A nanobody against the XisI protein: interface notes, round by round

The target was XisI, a protein from Cyanophyceae; the stretch modeled may be one domain of it.

Target sequence: MDTMMFYQNTVEKILKDYAEIPYSYGDIRQYVIVDAERTHFLLFNEGWNGKKRVHGVVTHVEIRDSKLWIHFDGTEDGITDELVTAGISKENIVLAFHPPQVRQHTGYAIA

The binder was a nanobody of 113 residues, a single antibody domain that meets its target mainly through three loops, CDR1, CDR2 and CDR3.

Starting binder sequence: DVQLVESGGGLVQPGGSLRLSCAASESISGIFRMAWYRQGPGEQRELVAVISLKGRTNYADSVKGRFTISRDNAKNMVYLLMSNLRPEDTAVYYCNRIRGTPWGQGTQVTVSS

Predicted starting complex, target first:
């Protein structure tokens, strides 16, 4: 399995696993959206918490320049530890929700 | 494939307790999430509890506050402590990783007076 396919399969699996975890409240479903080129992976919440509409991105991962760019991650555990556990090196993960100046202090890739 | 052997089920009164065990044939230290599922007669298997390598847990609303999932990675064991059992908890209980295959035989829990 080449590196691109490994990243694609790993990210998709992790997000689909998150989508299976029961929520503590509300009538909320989670689902994964992948673009046609399989370079963008999104976990969405959709549903209702009482009368409040729930609709939004929980996690957005992009595969770019042979690295995983985490643009947004609202999961409780955060997906970075799970990616590392799955065998992806920290040097190939970019915490893109931080400005570049902050990234240099995280132990992950700057770009 | 990891083989999973569930045990600890039985017949119990409403309000009673049981502790289920799940023995894995291989190390679970590299498996980020382990879970318990259950399946009642004529029903689909449903996820009831999840535990991560970091020890974070999630529960279905129907069991929250009554069930506790734990894992012992050194012994390759996953546990489900069930308290204040109700008739609707009657099911075959299975452990697995999230969306994992294959399934074990499960262990029957029957709650009746």
């Amino acid at each position: 399995m080449d590196t691109m396919m490994f990243y694609q399969n790993t990210v998709e699996k992790i997000l689909k696993d998150y989508a299976e975890i029961p929520y503590s409240y509300g009538d909320i479903r989670q689902y994964v959206i992948v673009d046609a080129e399989r370079t963008h992976f999104l976990l969405f919440n959709e549903g209702w918490n009482g009368k409040k509409r729930v609709h939004g991105v929980v996690t957005h991962v992009e595969i770019r320049d042979s690295k995983l760019w985490i643009h947004f991650d609202g999961t409780e555990d955060g997906i970075t530890d799970e990616l590392v556990t799955a065998g992806i090196s920290k040097e190939n993960i970019v915490l893109a929700f931080h400005p570049p100046q902050v990234r240099q202090h995280t132990g992950y890739a700057i770009a | 494939d990891v083989q999973l052997v569930e045990s600890g089920g039985g017949l119990v009164q409403p309000g009673g307790s049981l502790r289920l065990s799940c023995a894995a044939s291989e190390s679970i230290s590299g498996i980020f999430r382990m879970a318990w599922y259950r399946q009642g007669p004529g029903e689909q298997r449903e996820l009831v509890a999840v535990i991560s390598l970091k020890g974070r847990t999630n529960y279905a609303d129907s069991v929250k506050g009554r069930f506790t999932i734990s894992r012992d990675n050194a012994k390759n064991m996953v546990y489900l402590l069930m308290s204040n059992l109700r008739p609707e908890d009657t099911a075959v209980y299975y452990c697995n990783r999230i969306r994992g295959t294959p399934w074990g035989q499960g262990t029957q829990v029957t709650v009746s007076s």

Residues were numbered sequentially along each chain, not by an antibody scheme. The structures and the outcomes below were all computed from models of the complex; nothing was measured.

The site on the target combined helix residues (Lys13, Lys16, Asp17, Tyr18, Glu20, Asp81, Glu82, Thr85) with loop residues (Ile21, Pro22, Ser24, Glu76, Asp77). It was rich in acid, with two lysines at one edge and a small greasy patch at Ile21 and Pro22. In the starting model, binder Arg33 in CDR1 paired with target Glu82, and Phe32 beside it lay against Glu82 and Thr85. From CDR2, Lys54 paired with Asp81, Arg56 with Asp77, and Asn58 touched Ile21. From CDR3, Arg99 paired with Asp17, while Ile98 rested on Asp17 and Glu20. Each round below was compared with the current lead, which at first was this starting design.

Round 1. The substitution was I98N, in CDR3. It was expected to hurt badly, and the lead stayed as it was. Ile98 had rested against target Asp17 and Glu20; with Asn98 the model gave no reliable placement of the binder. A likely reason is that asparagine is polar and gives up the greasy surface that isoleucine offered.

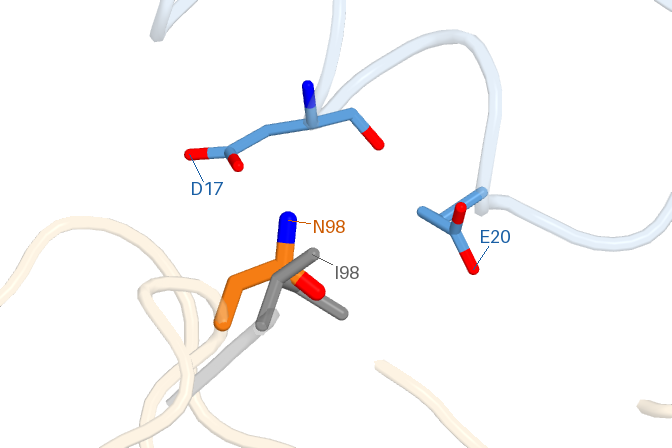
Close-up of I98N, with the variant laid onto the earlier design's pose: old side chain gray, new one orange, target residues Asp17 and Glu20 blue. Here and below, any dashes link polar atoms that lie close in one sampled model; some don't hold up in repeat predictions, and the text doesn't count them.

Round 2. N58W came next, at the end of CDR2. This one was expected to help, and it became the current lead. Asn58 had touched only target Ile21, whereas Trp58 covered Ile21 and Pro22 and hydrogen-bonded to the backbone of Pro22. Binder Arg33 lost its contact with Ile21, and Leu47 its contact with Pro22. The broad aromatic ring probably suits this greasy patch better than a small polar side chain.

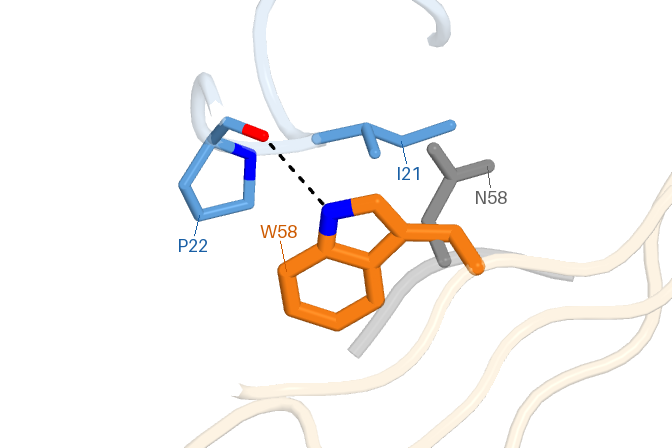
Close-up of N58W, with target residues Ile21 and Pro22.

Round 3. In CDR3, R99G replaced a long charged side chain with none at all. The change was expected to hurt, so the lead was kept. Arg99 had paired with target Asp17 and lain against Lys16 and Glu20; Gly99 kept only a marginal contact with Asp17. Binder Phe32, Ser52 and Lys54 all gained contacts with Asp77, but Phe32 lost Thr85. The missing positive charge opposite Asp17 plausibly outweighed those gains.

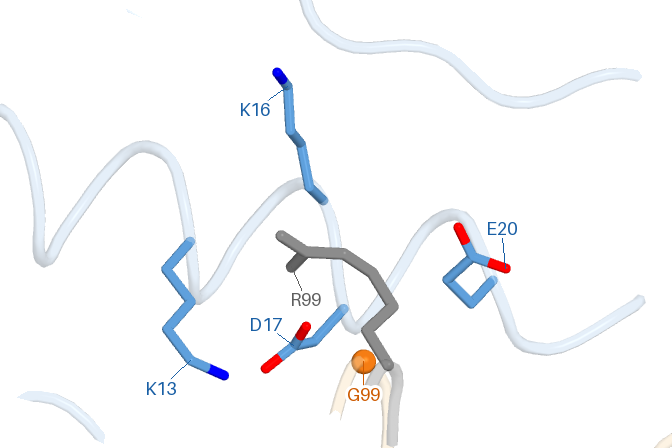
Close-up of R99G, with target residues Lys13, Lys16, Asp17 and Glu20.

Round 4. I98T returned to the CDR3 position of round 1. Again the substitution was expected to hurt badly, and the lead did not change. The contacts of Ile98 with target Asp17 and Glu20 had no dependable counterpart in the Thr98 model. Threonine is close to isoleucine in shape but smaller and more polar, which suggests that greasy bulk matters here.

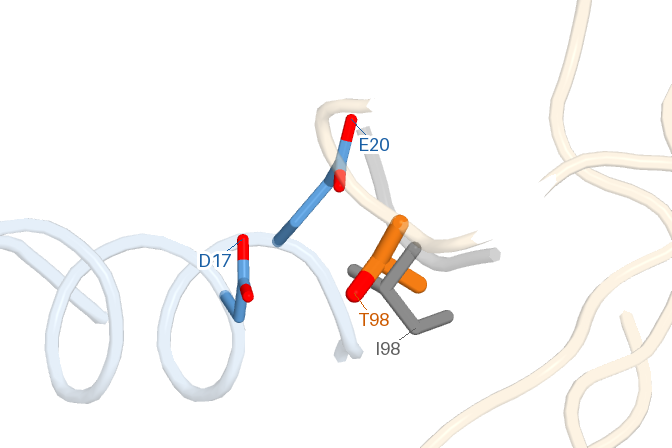
Close-up of I98T, with target residues Asp17 and Glu20.

Round 5. K54E reversed a charge in CDR2. It was expected to hurt badly and was not carried forward. Lys54 had formed a salt bridge with target Asp81; with Glu54, no trustworthy pose emerged. The likely cause is repulsion, since a negative side chain now faced an acidic part of the target.

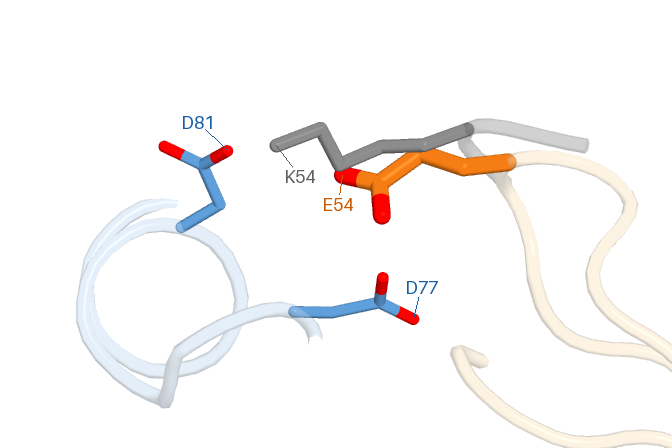
Close-up of K54E, with target residues Asp77 and Asp81.

Round 6. R33L removed a charge from CDR1. The expected effect was large and harmful, and the lead stood. Arg33 had paired with target Glu82, and the model with Leu33 could not be placed with confidence. Leucine has no charge to offer Glu82, which may be the reason.

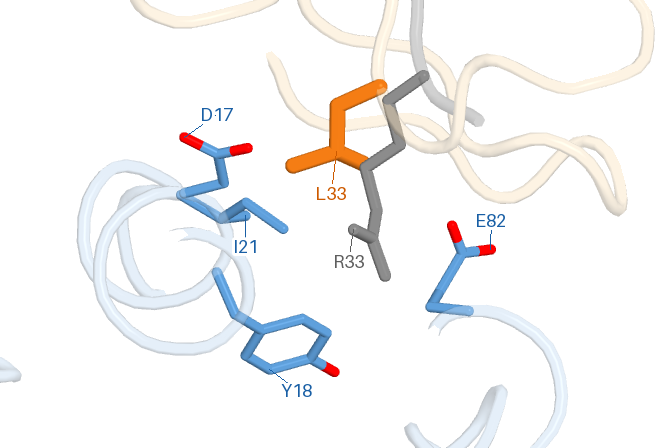
Close-up of R33L, with target residues Asp17, Tyr18, Ile21 and Glu82.

Round 7. K54N put a short, neutral side chain at the CDR2 position of round 5. It was expected to make almost no difference, and the lead was retained. The salt bridge from Lys54 to target Asp81 disappeared, leaving Asn54 with a faint contact to Asp77. The salt bridge therefore seems dispensable in the model, and the trouble with Glu54 looks more like its negative charge than the loss of lysine.

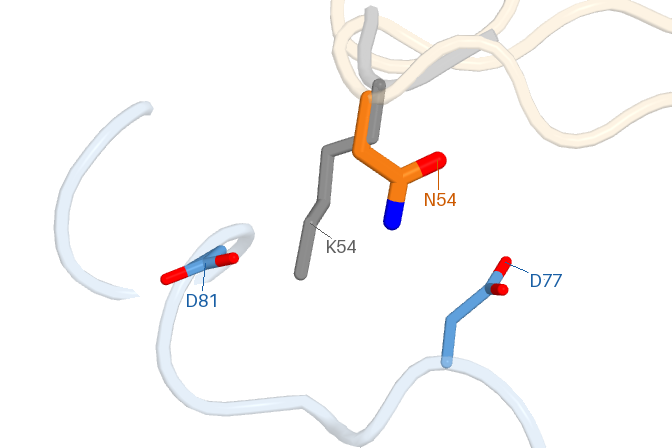
Close-up of K54N, with target residues Asp77 and Asp81.

Round 8. K54Y tried an aromatic residue at the same place. It was expected to hurt badly, and the lead remained. The contact with target Asp81 was lost along with any convincing pose. Because Asn54 also gave up the salt bridge at little cost, the bulk of tyrosine is the likelier problem.

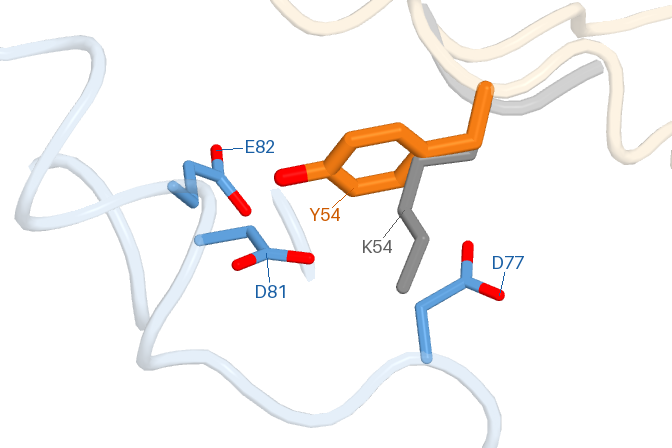
Close-up of K54Y, with the variant laid onto the earlier design's pose and target residues Asp77, Asp81 and Glu82.

Round 9. Two substitutions were made together, L53P in CDR2 and R99N in CDR3. The pair was expected to hurt badly, and neither was kept. Leu53 had touched target Thr85, and Arg99 had paired with Asp17 while lying against Lys16 and Glu20. With both changed, the model settled on no dependable arrangement. Asn99 lacks the charge that met Asp17, but the share owed to Pro53 cannot be separated.

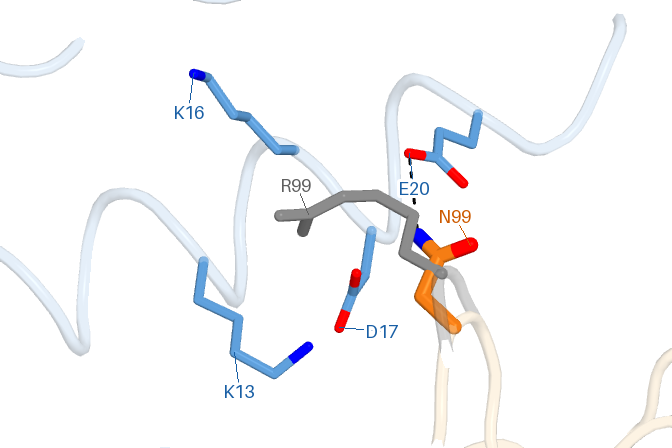
Close-up of R99N, with target residues Lys13, Lys16, Asp17 and Glu20.

Round 10. F32N exchanged an aromatic ring in CDR1 for a small polar group. It was expected to hurt badly, so the lead was unchanged. Phe32 had lain against target Asp81, Glu82 and Thr85, and Asn32 yielded no reliable pose. Lost aromatic surface is a reasonable explanation.

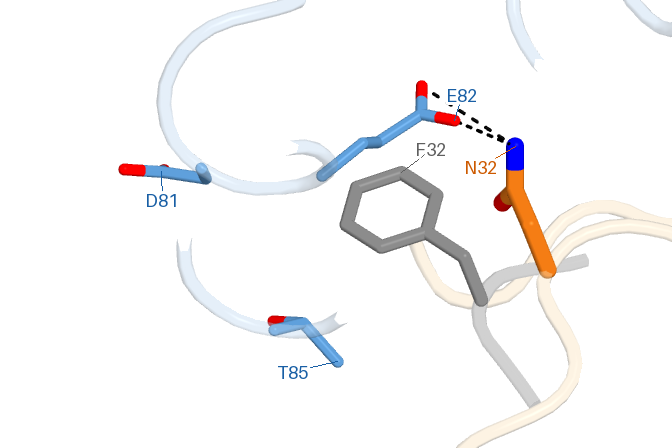
Close-up of F32N, with target residues Asp81, Glu82 and Thr85.

Round 11. R33K in CDR1 and R56K in CDR2 were made together, each trading arginine for lysine. The combination was expected to hurt, and the lead held. Lys33 kept the salt bridge to target Glu82 and added contacts with Tyr18 and Ile21. Lys56 still touched Asp77, but the salt bridges of Arg56 with Glu76 and Asp77 were gone. Binder Arg97 also came near target Lys13, a like charge. The loss cannot be assigned to either substitution.

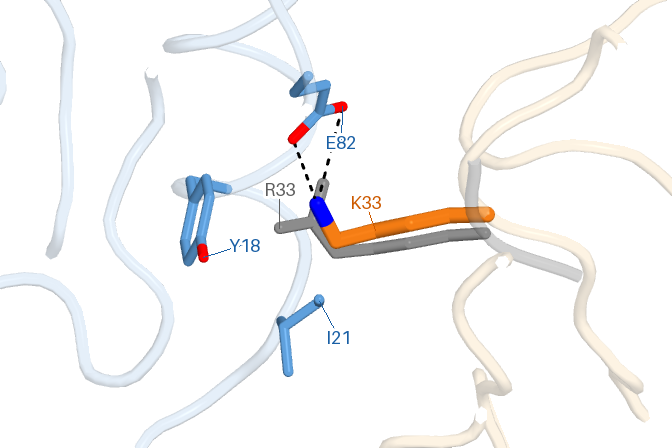
Close-up of R33K, with target residues Tyr18, Ile21 and Glu82.

Round 12. G30T and F32W, both in CDR1, were made together. The pair was expected to help, and both were carried into the new lead. Residue 30 touched target Thr85 only marginally before and after, and Trp32 met the same Asp81, Glu82 and Thr85 as Phe32 had. The contacts thus do not explain the gain. The larger ring of tryptophan may contribute, but this round alone could not say which substitution mattered.

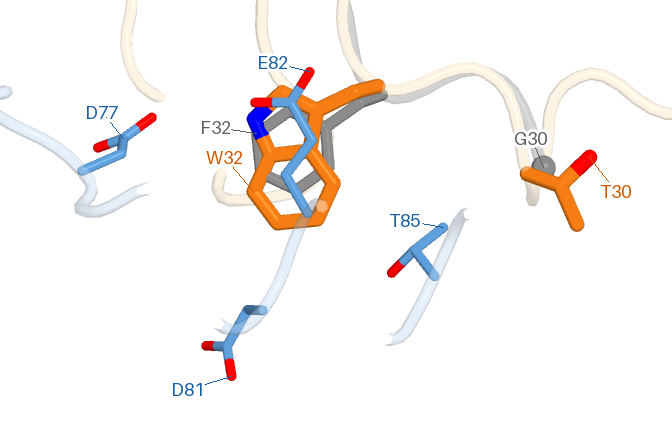
Close-up of F32W and G30T, with target residues Asp77, Asp81, Glu82 and Thr85.

Round 13. R99E reversed the charge in CDR3. It was expected to hurt badly and was dropped. Arg99 had paired with target Asp17 and lain against Lys16 and Glu20; Glu99 left the model without a settled pose. Repulsion from Asp17 and Glu20 is the probable reason, even with Lys16 nearby.

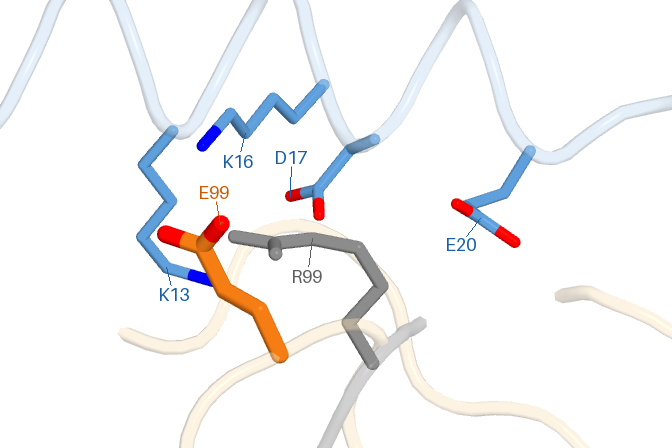
Close-up of R99E, with target residues Lys13, Lys16, Asp17 and Glu20.

Round 14. R56T shortened a CDR2 side chain and removed its charge. It was expected to help, and Thr56 joined the lead. The salt bridges of Arg56 with target Glu76 and Asp77 gave way to a hydrogen bond with Asp77 and a contact with Glu76. Binder Trp32 meanwhile gained a hydrogen bond and packing at Asp77. Perhaps the smaller threonine left more room for Trp32 there.

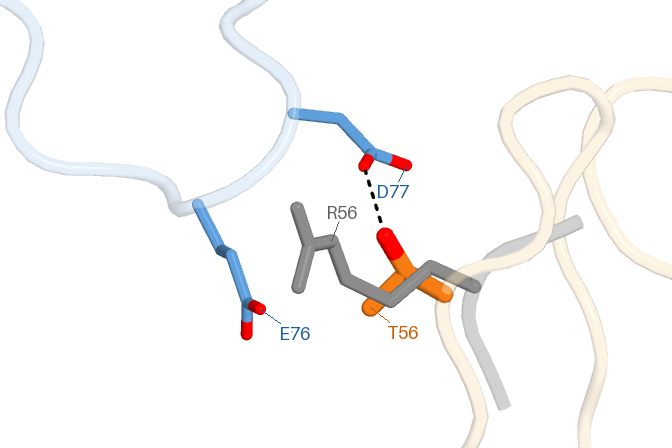
Close-up of R56T, with target residues Glu76 and Asp77.

Round 15. R33L was tried again, now on the newer lead. As before, it was expected to hurt badly, and Arg33 stayed. In this lead Arg33 touched target Tyr18 as well as pairing with Glu82, and Leu33 once more gave no confident placement. The missing positive charge remains the simplest inference.

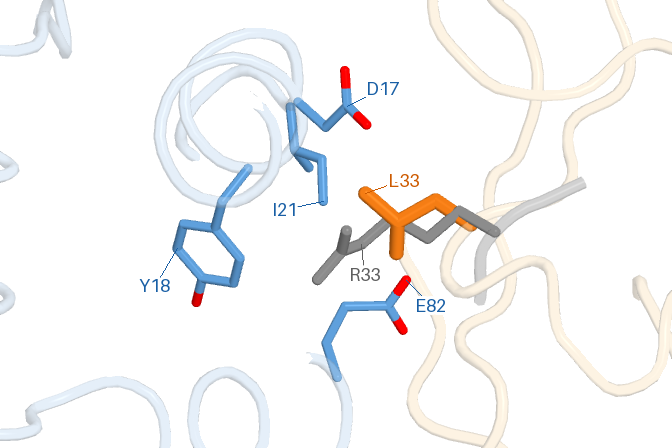
Close-up of R33L, with target residues Asp17, Tyr18, Ile21 and Glu82.

Round 16. W32F restored the original CDR1 phenylalanine while leaving Thr30 in place. It was expected to hurt, and Trp32 was kept. Phe32 held target Asp77 and Glu82 but lost the hydrogen bond to Asp77 and the contacts with Asp81 and Thr85. Phenylalanine is smaller and cannot form that side-chain hydrogen bond. This round isolates position 32, and in this lead it favors tryptophan.

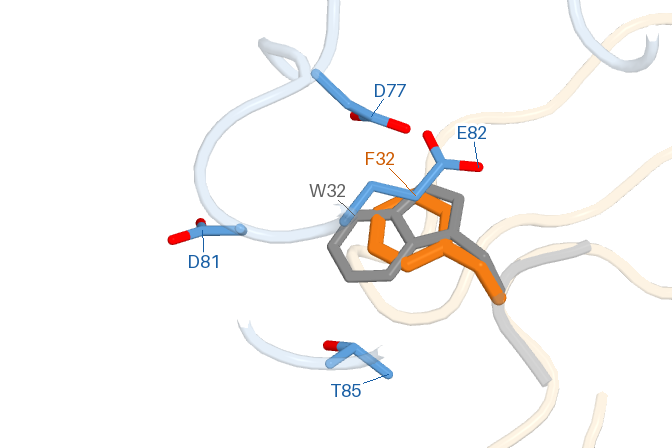
Close-up of W32F, with target residues Asp77, Asp81, Glu82 and Thr85.

Round 17. T30L and R33N were made together in CDR1. They were expected to hurt badly, and the lead stood. Thr30 had only grazed target Thr85, while Arg33 had touched Tyr18 and paired with Glu82; the changed model had no credible pose. Loss of the charge at Arg33 is a plausible cause, though the effect of Leu30 was not tested separately.

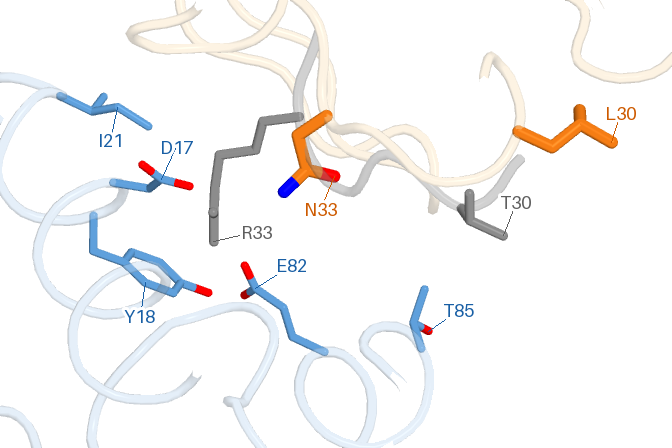
Close-up of R33N and T30L, with the variant laid onto the earlier design's pose and target residues Asp17, Tyr18, Ile21, Glu82 and Thr85.

Round 18. W32I put a branched aliphatic residue at the CDR1 position of round 16. It was expected to hurt, so Trp32 remained. Ile32 touched only target Glu82, losing the hydrogen bond to Asp77 and the packing on Asp77, Asp81 and Thr85. A smaller side chain without an aromatic ring probably covers too little of this surface.

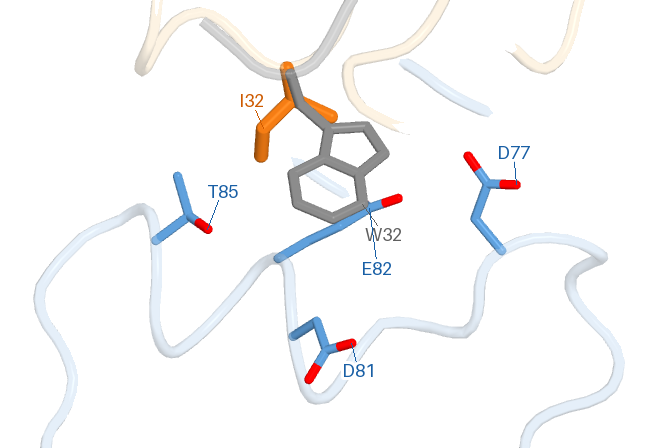
Close-up of W32I, with target residues Asp77, Asp81, Glu82 and Thr85.

The best design overall was therefore the lead from round 14, which carried G30T, F32W, R56T and N58W. It was predicted to be far better than the starting design, with a confidently modeled interface.

Final binder sequence: DVQLVESGGGLVQPGGSLRLSCAASESISTIWRMAWYRQGPGEQRELVAVISLKGTTWYADSVKGRFTISRDNAKNMVYLLMSNLRPEDTAVYYCNRIRGTPWGQGTQVTVSS

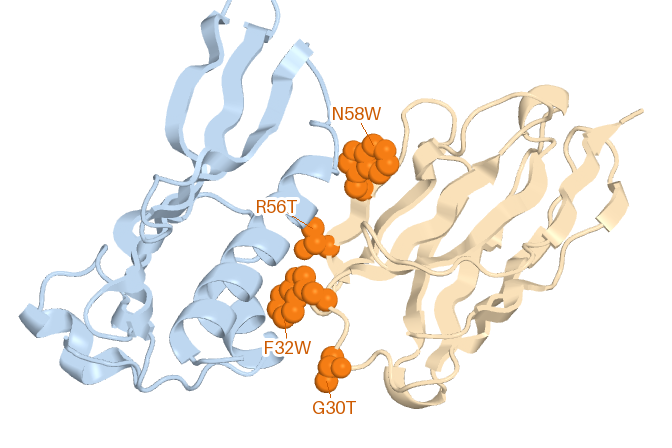
The whole final complex, with the target pale blue, the binder pale orange, and the side chains that differ from the start shown as orange spheres.

What does this target want from a binder? The predictions favor positive charge at two places. Position 33 needs arginine opposite target Glu82: leucine failed twice, and lysine and asparagine were tested only alongside other changes. Position 99 favors arginine opposite Asp17; glycine was expected to hurt, and glutamate to hurt more.

They also favor greasy or aromatic surface at three places. Position 32 wants tryptophan across Asp77, Asp81, Glu82 and Thr85, with phenylalanine and isoleucine weaker and asparagine much worse. Position 58 suits tryptophan against Ile21 and Pro22, though no other replacement was tried. Position 98 wants isoleucine near Asp17 and Glu20, since both polar replacements were expected to be very harmful.

Position 54 tolerates lysine or asparagine, but not glutamate or tyrosine. At position 56, threonine was preferred to arginine, a reminder that more salt bridges do not always mean a better prediction. The value of Thr30 is unresolved, because it arrived together with Trp32.

The main things to avoid are negative side chains facing the acidic surface, small polar residues at positions 32 and 98, and loss of the arginine at 33 or 99.